The target is an Xcc1710-like domain-containing protein.

Target sequence: MNFSLADSADGFNIQAFEPGEIRINERIFTRNLILTPEKLLEDWPAEDVASLQDTHFEAILELAPDILLLGTGERQIFPSAACYANLMSRRIGIEIMDTAAACRTYNILAAEDRRVAAALLLR

Starting nanobody (VHH), numbered sequentially: DVQLVESGGGLVQPGGSLRLSCAASGRTDGLWAMGWFRQAPGKEREFIGAISLLLGTTYYALSEKGRFTISRDNSKNTLYLQMNSLRPEDTAVYYCAASLGVVTQEEELYDYWGQGTLVTVSS

The two are predicted to dock like this:
């Protein structure tokens, strides 16, 4: 997995979101992604909630956050528990919400210096 | 090591309202989420909704049409379910549950359960 590193002291900040498009540090992304304040995976291979598998969260295991925010697109949709069982065994807390809410929550938690990761389905 | 005790169940007329409480005690400092489920006679237990103890956000089953509201007191040790516009099909045993690691609709991922409180909606 190839992460991009943040090049500013404030890290990756989500500046705007609408279905299908997200602006992070003045760059526009249109593919599903994972980010922390320090690192960005811009080509996360997850397609939708129904197809999520545990292998889609291997990046989260490597990042080892305290909190994962899963943005499920335009609506809050609970995925199968099997896809995040390994995260729970690592004591990673998991919040599941629509992606717009995940973007707002990520910025709040990152500003509080929390060890947060966001895995975002843009649609 | 966590105990959940529901209260507030009883007989109520169709169209009426009822507020259920769930008191949590014991080692509650590790809880991630609390939620409400119900089980009607002859049916499987179904998710109503949950609240994140970290974020304070509430999550509801897609089938809920806004008649039920989940809240908690400032102590984070008491969960409420406000039920309005009750109908006979709302007759069920209502359960409080708590999770150590995730906000979810999957009952298998809730670590602690109350004994339930019966709500009967009947004229």
């Amino acid at each position: 997995m190839n992460f991009s590193l943040a090049d500013s002291a404030d890290g990756f900040n989500i500046q705007a979101f609408e279905p299908g498009e997200i602006r992070i540090n003045e760059r526009i992304f249109t593919r599903n992604l994972i980010l922390t304040p320090e690192k960005l995976l811009e080509d996360w291979p997850a397609e939708d909630v129904a197809s999520l598998q545990d292998t889609h969260f291997e990046a989260i295991l490597e990042l080892a956050p305290d909190i994962l925010l899963l943005g499920t697109g335009e609506r809050q949709i609970f995925p199968s528990a099997a896809c995040y069982a390994n995260l729970m065994s690592r004591r990673i807390g998991i919040e599941i919400m629509d992606t717009a809410a995940a973007c707002r929550t990520y910025n709040i938690l990152a500003a509080e210096d929390r060890r947060v990761a966001a895995a975002l389905l843009l649609r | 090591d966590v105990q959940l005790v529901e209260s507030g169940g009883g007989l109520v007329q169709p169209g009426g309202s009822l507020r259920l409480s769930c008191a949590a005690s014991g080692r509650t400092d590790g809880l991630w989420a609390m939620g409400w489920f119900r089980q009607a006679p002859g049916k499987e237990r179904e998710f109503i909704g949950a609240i994140s103890l970290l974020l304070g956000t509430t999550y509801y089953a897609l089938s809920e049409k806004g008649r039920f509201t989940i809240s908690r007191d400032n102590s984070k040790n008491t969960l409420y379910l406000q039920m309005n516009s009750l109908r006979p099909e709302d007759t069920a045993v209502y359960y409080c549950a708590a999770s150590l690691g995730v906000v979810t609709q999957e009952e298998e991922l809730y670590d602690y359960w109350g004994q339930g409180t019966l709500v009967t909606v009947s004229s």

None of these binders has been made or assayed, and all structures and binding effects are predictions.

Round 1. In this model, p.Gly101Val appears to leave the binder better at binding the target. This CDR3 position keeps its backbone hydrogen bond with target Ile94 and gains a side chain that rests against target Met88. The added nonpolar contact probably outweighs losses elsewhere: binder Val102 leaves that methionine, and binder Tyr59 and Thr104 lose hydrogen bonds to target Glu95 and Tyr84, respectively. The replacement is carried forward.

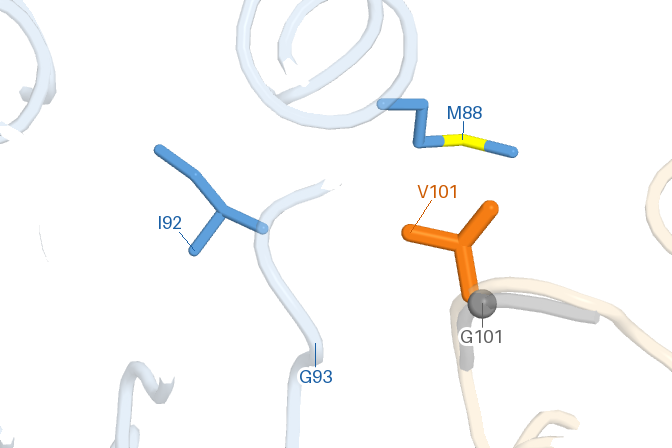
p.Gly101Val is shown with the old side chain in gray, the new one in orange, and target Met88, Ile92 and Gly93 in blue. These views use one predicted model apiece and draw its polar contacts as dashes; a bond that most other predictions lack is treated as absent in the text.

Round 2. In this binder, p.Leu54Phe/p.Thr104Ile greatly reduces predicted binding. In CDR2, Phe54 keeps leucine's contact with target Ile67 and adds target Leu109 and Arg114. In CDR3, Ile104 lies against target Phe78 and Tyr84, where threonine only grazes the former. Binder Tyr59 regains its bond to target Glu95, while binder Trp32 loses packing against target Ile94. These contacts do not readily explain so large a decline, and the pair is dropped.

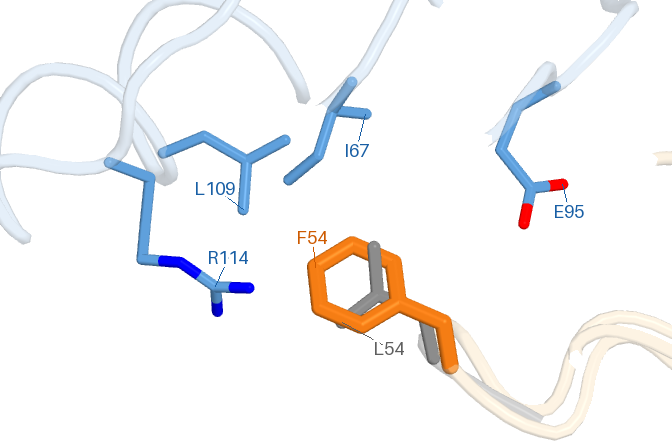
p.Leu54Phe is shown with target Ile67, Glu95, Leu109 and Arg114.

Round 3. Introducing p.Ser52Arg into the binder sharply lowers its predicted affinity. Ser52 in CDR2 hydrogen-bonds to target Glu95, whereas the arginine variant cannot be placed reliably on the target. Although its charge complements glutamate, arginine may be too long for this site. Serine stays.

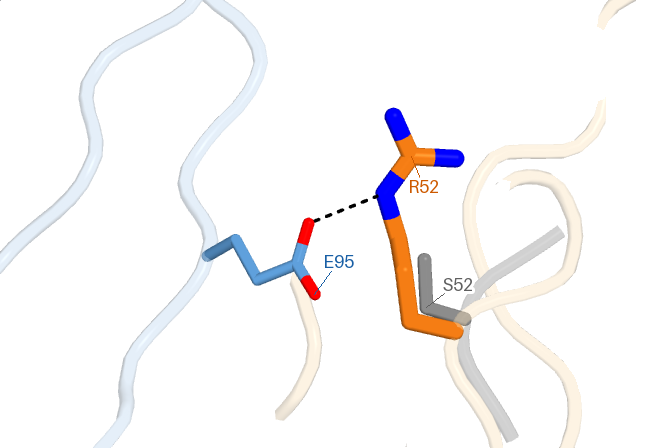
p.Ser52Arg is shown with target Glu95.

Round 4. As modelled, p.Tyr59Ile/p.Val103Ile renders the binder less sticky toward the target. Tyr59 in CDR2 spans target Gln76 and Phe78, but isoleucine reaches only the latter. In CDR3, Ile103 presses against target Glu95, which valine merely brushes. Lost aromatic surface or crowding of the glutamate could be responsible, and neither replacement is kept.

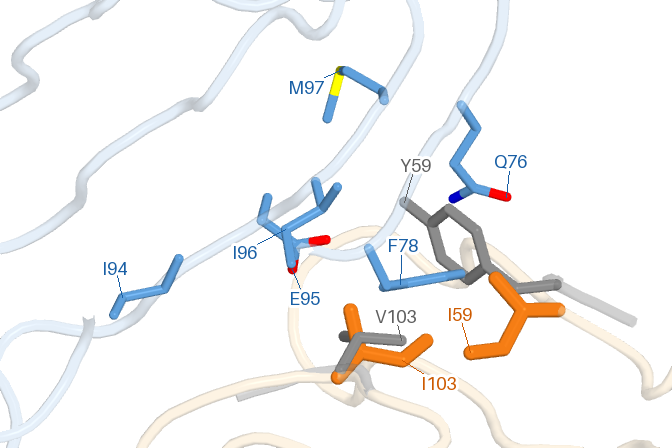
p.Tyr59Ile/p.Val103Ile is shown with target Gln76, Phe78, Ile94, Glu95, Ile96 and Met97.

Round 5. Once p.Gln105Pro is introduced, the nanobody is predicted to bind more tightly. Both residues at this CDR3 position contact Phe78 in a target loop, so the gain involves no new partner. Proline may sit better against the aromatic ring or stiffen CDR3. This variant becomes the running best.

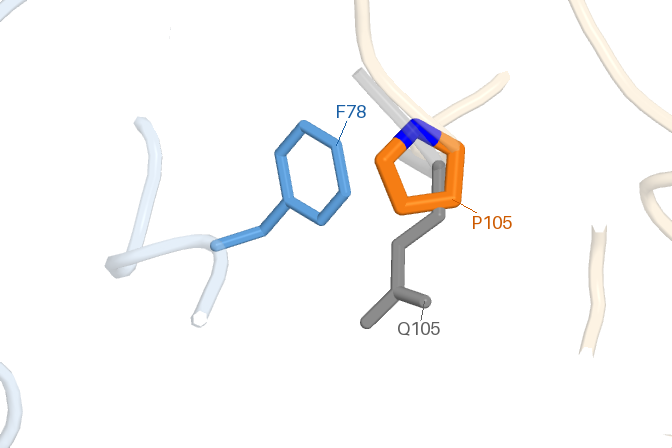
p.Gln105Pro is shown with target Phe78.

Round 6. With p.Gly30Asp in place, computed binding is about the same as for the running best. Gly30 in CDR1 has no lasting contact with the target, and aspartate only skims target Arg91. The opposite charges are probably too loosely paired to matter, and glycine is retained.

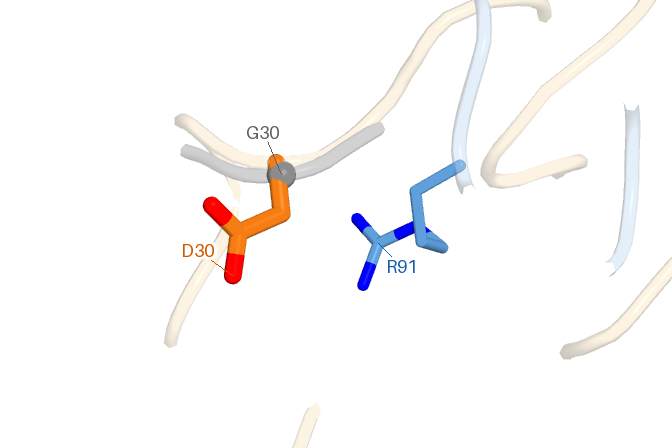
p.Gly30Asp is shown with target Arg91.

Round 7. In this model, p.Tyr59Ser/p.Val102Phe appears to leave the binder far worse at binding. In the running best, Tyr59 contacts target Gln76, and Val102 in CDR3 sits against target Tyr84 and Ile94. The variant yields no dependable bound structure. Serine may offer too little surface or phenylalanine too much bulk, and both are discarded.

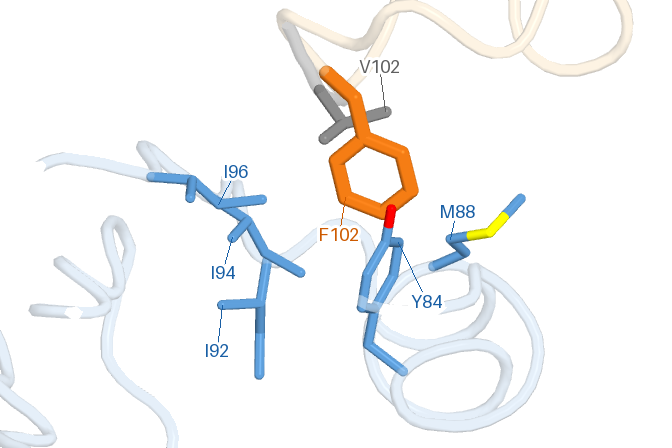
p.Val102Phe is shown with target Tyr84, Met88, Ile92, Ile94 and Ile96.

Round 8. In this binder, p.Ser52Lys greatly reduces predicted binding. The hydroxyl that bonds to target Glu95 is removed, and the binder's placement becomes uncertain. As with arginine, fit seems to matter more than complementary charge. The running best is unchanged.

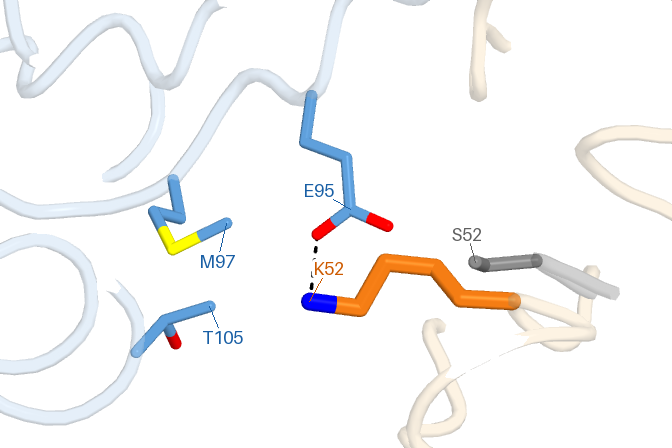
p.Ser52Lys is shown with target Glu95, Met97 and Thr105.

Round 9. Introducing p.Leu54Phe/p.Val103Ala sharply raises the binder's predicted affinity. Leu54 contacts only target Ile67, whereas Phe54 also covers target Glu95, Leu109 and Arg114. Ala103 gives up valine's faint contacts with target Ile94 and Glu95. Binder Tyr59 gains a hydrogen bond to the backbone of target Ile96 and binder Glu106 meets target Ala81, although binder Val101 leaves target Arg91.

Phe54 also appears in round 2, which suggests that the decline there stems from Ile104 or from that combination. Broader aromatic packing and relief of crowding may both help here, but neither replacement is tested alone. Both are carried forward.

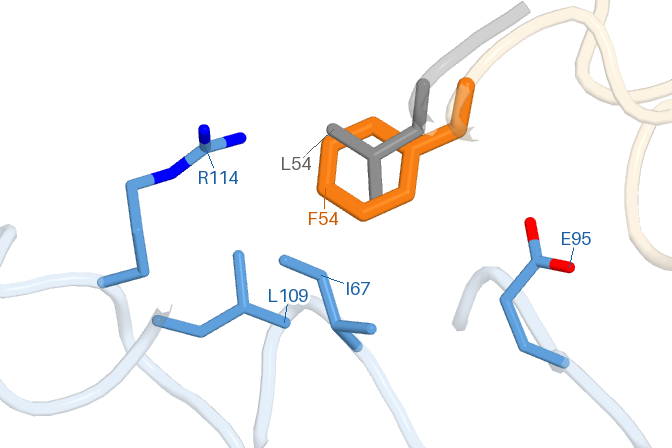
p.Leu54Phe is shown with target Ile67, Glu95, Leu109 and Arg114.

Round 10. As modelled, p.Leu55Tyr/p.Thr104Leu renders the binder much less sticky toward the target. Beforehand, Leu55 in CDR2 rests on target Glu95, and binder Thr104 lightly touches target Phe78 and Tyr84. Afterward, the complex is too uncertain for contacts to be assigned. Either larger side chain might crowd the interface, and the pair is dropped.

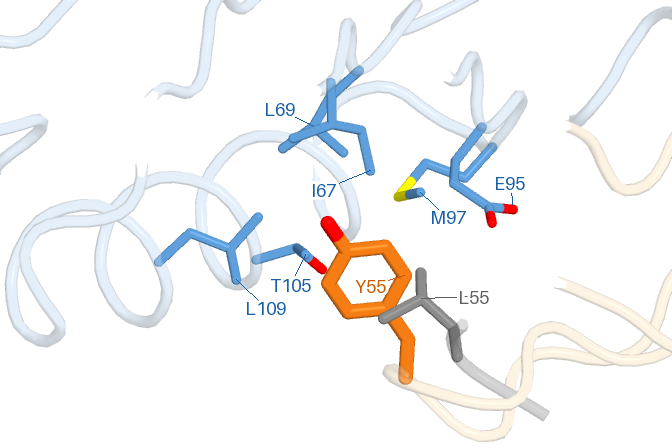
p.Leu55Tyr is shown with target Ile67, Leu69, Glu95, Met97, Thr105 and Leu109.

Round 11. Once p.Leu109Trp is introduced, the nanobody is predicted to become a much weaker binder. Binder Leu109 in CDR3 lies against the target's helical residues Ala81, Tyr84 and Met88, and tryptophan additionally reaches target Ile94. Despite some gains nearby, binder Val102 loses target Tyr84 and binder Tyr59 loses its bond to target Ile96. The bulky indole may push its neighbors out of position, and leucine stays.

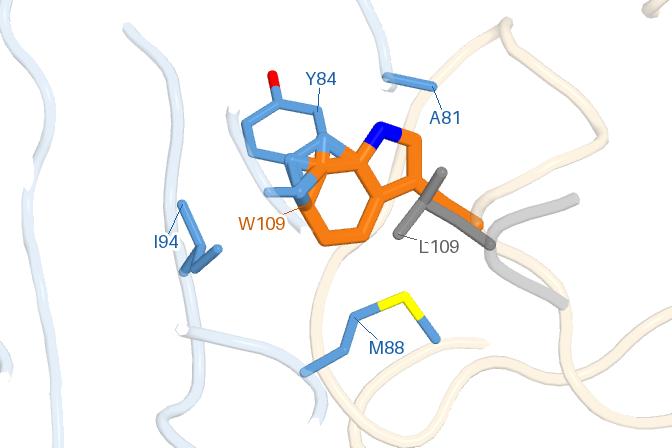
p.Leu109Trp is shown with target Ala81, Tyr84, Met88 and Ile94.

Round 12. With p.Pro105Gln in place, computed binding is weaker than for the running best. Glutamine still contacts target Phe78, and binder Tyr59 even gains a hydrogen bond to target Glu95. The contacts do not explain the result, but it agrees with round 5 in favoring proline, which is retained.

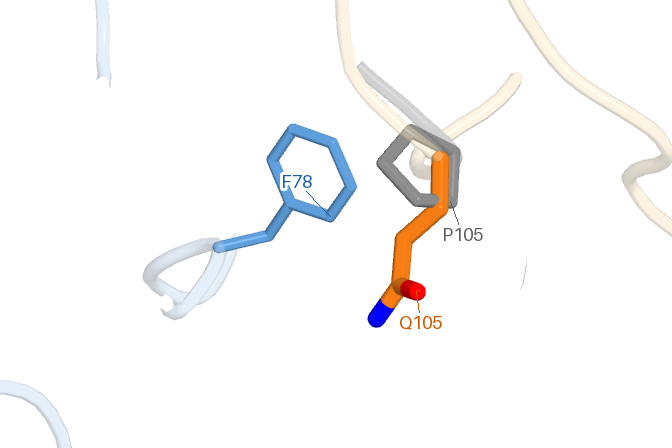
p.Pro105Gln is shown with target Phe78.

Round 13. In this model, p.Ser52Asp/p.Pro105Leu appears to leave the binder far worse at binding. The original residues engage target Glu95 and Phe78, respectively, while the variant has no trustworthy binding geometry. Aspartate may repel the glutamate and leucine may loosen CDR3, but their effects cannot be separated. Neither is kept.

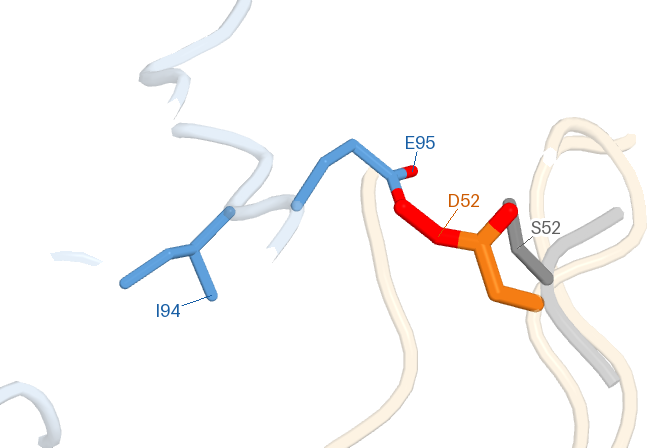
p.Ser52Asp is shown with target Ile94 and Glu95.

Round 14. In this binder, p.Thr57Ser does not appreciably alter predicted binding. Neither residue at this CDR2 position makes sustained contact with the target. Binder Tyr59 loses its bond to target Ile96, suggesting that this bond alone contributes little. Threonine stays.

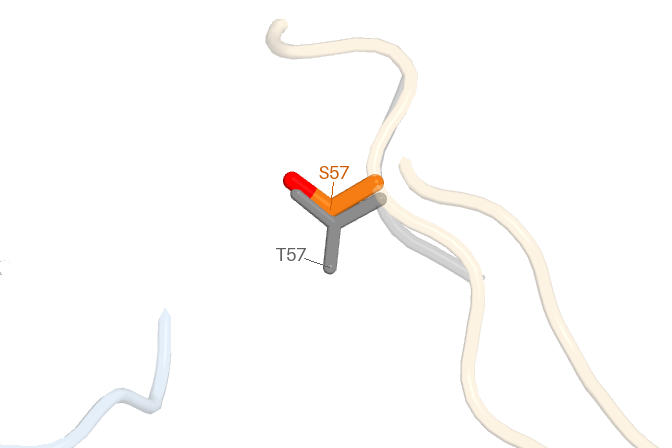
p.Thr57Ser is shown with no target residue close enough to be drawn.

Round 15. Introducing p.Trp32Arg/p.Ala103Leu lowers the binder's predicted affinity. Trp32 in CDR1 covers target Ile67, Gly93 and Glu95, and hydrogen-bonds to that glutamate and the backbone of target Ile94. Arginine keeps only target Gly93 and adds a bond to the backbone of target Asp66, while binder Leu103 contacts target Phe78 more fully than alanine does. Loss of the indole is a plausible cause, though it is not isolated. The pair is discarded.

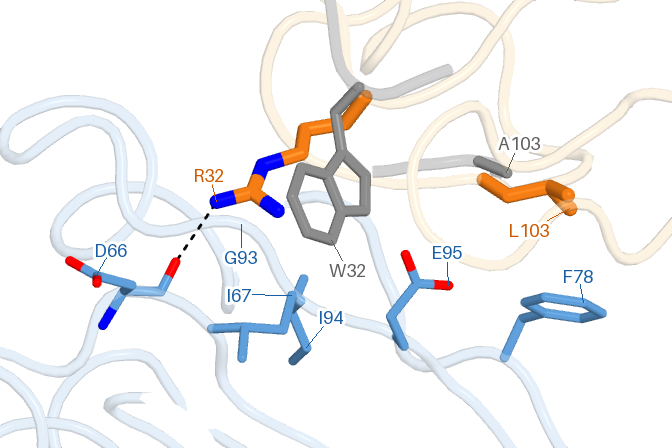
p.Trp32Arg/p.Ala103Leu is shown with target Asp66, Ile67, Phe78, Gly93, Ile94 and Glu95.

Round 16. As modelled, p.Leu109Ile renders the binder about as sticky toward the target as before. Isoleucine matches leucine in size and meets the same target residues, Ala81, Tyr84 and Met88, which probably explains the tolerance. Leucine is retained.

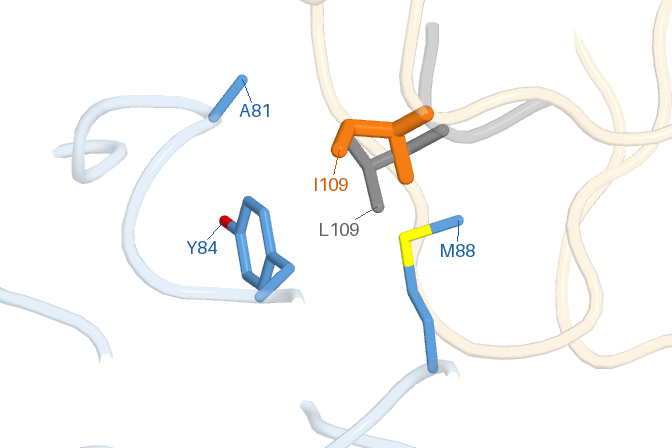
p.Leu109Ile is shown with target Ala81, Tyr84 and Met88.

The best design overall carries p.Leu54Phe/p.Gly101Val/p.Val103Ala/p.Gln105Pro. It is predicted to bind far better than the starting nanobody, and its interface is modelled with confidence.

Final sequence: DVQLVESGGGLVQPGGSLRLSCAASGRTDGLWAMGWFRQAPGKEREFIGAISLFLGTTYYALSEKGRFTISRDNSKNTLYLQMNSLRPEDTAVYYCAASLVVATPEEELYDYWGQGTLVTVSS

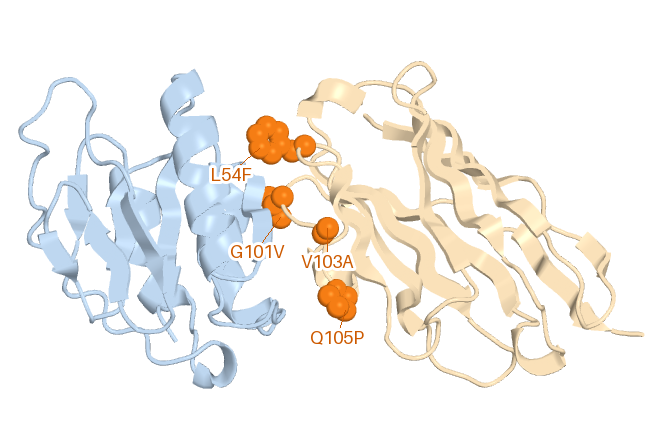
The whole final complex is shown with the target in pale blue, the binder in pale orange and the side chains that differ from the start as orange spheres.

The predictions favor a binder that combines hydrogen bonds to the target strand around Ile94 and Glu95 with closely fitted nonpolar packing. Along that strand, the preferred binder residues are a broad aromatic Trp32, a small hydroxyl-bearing Ser52, an aliphatic Leu55, and Val101, which pairs through its backbone while touching target Met88. The target's helical patch of Ala81, Tyr84 and Met88 suits moderately sized aliphatic side chains, namely binder Val102 and leucine or isoleucine at binder position 109. Target Phe78 is best matched by binder Pro105, with Tyr59 alongside, and binder Phe54 and Ala103 are favored as a pair.

The predictions disfavor long basic residues at binder position 52 and tryptophan at 109. Paired replacements also argue, less directly, against aspartate at binder position 52, larger residues at 55 and 102 to 104, and removal of the aromatic rings at 32 and 59. Additional contacts do not by themselves imply better predicted binding.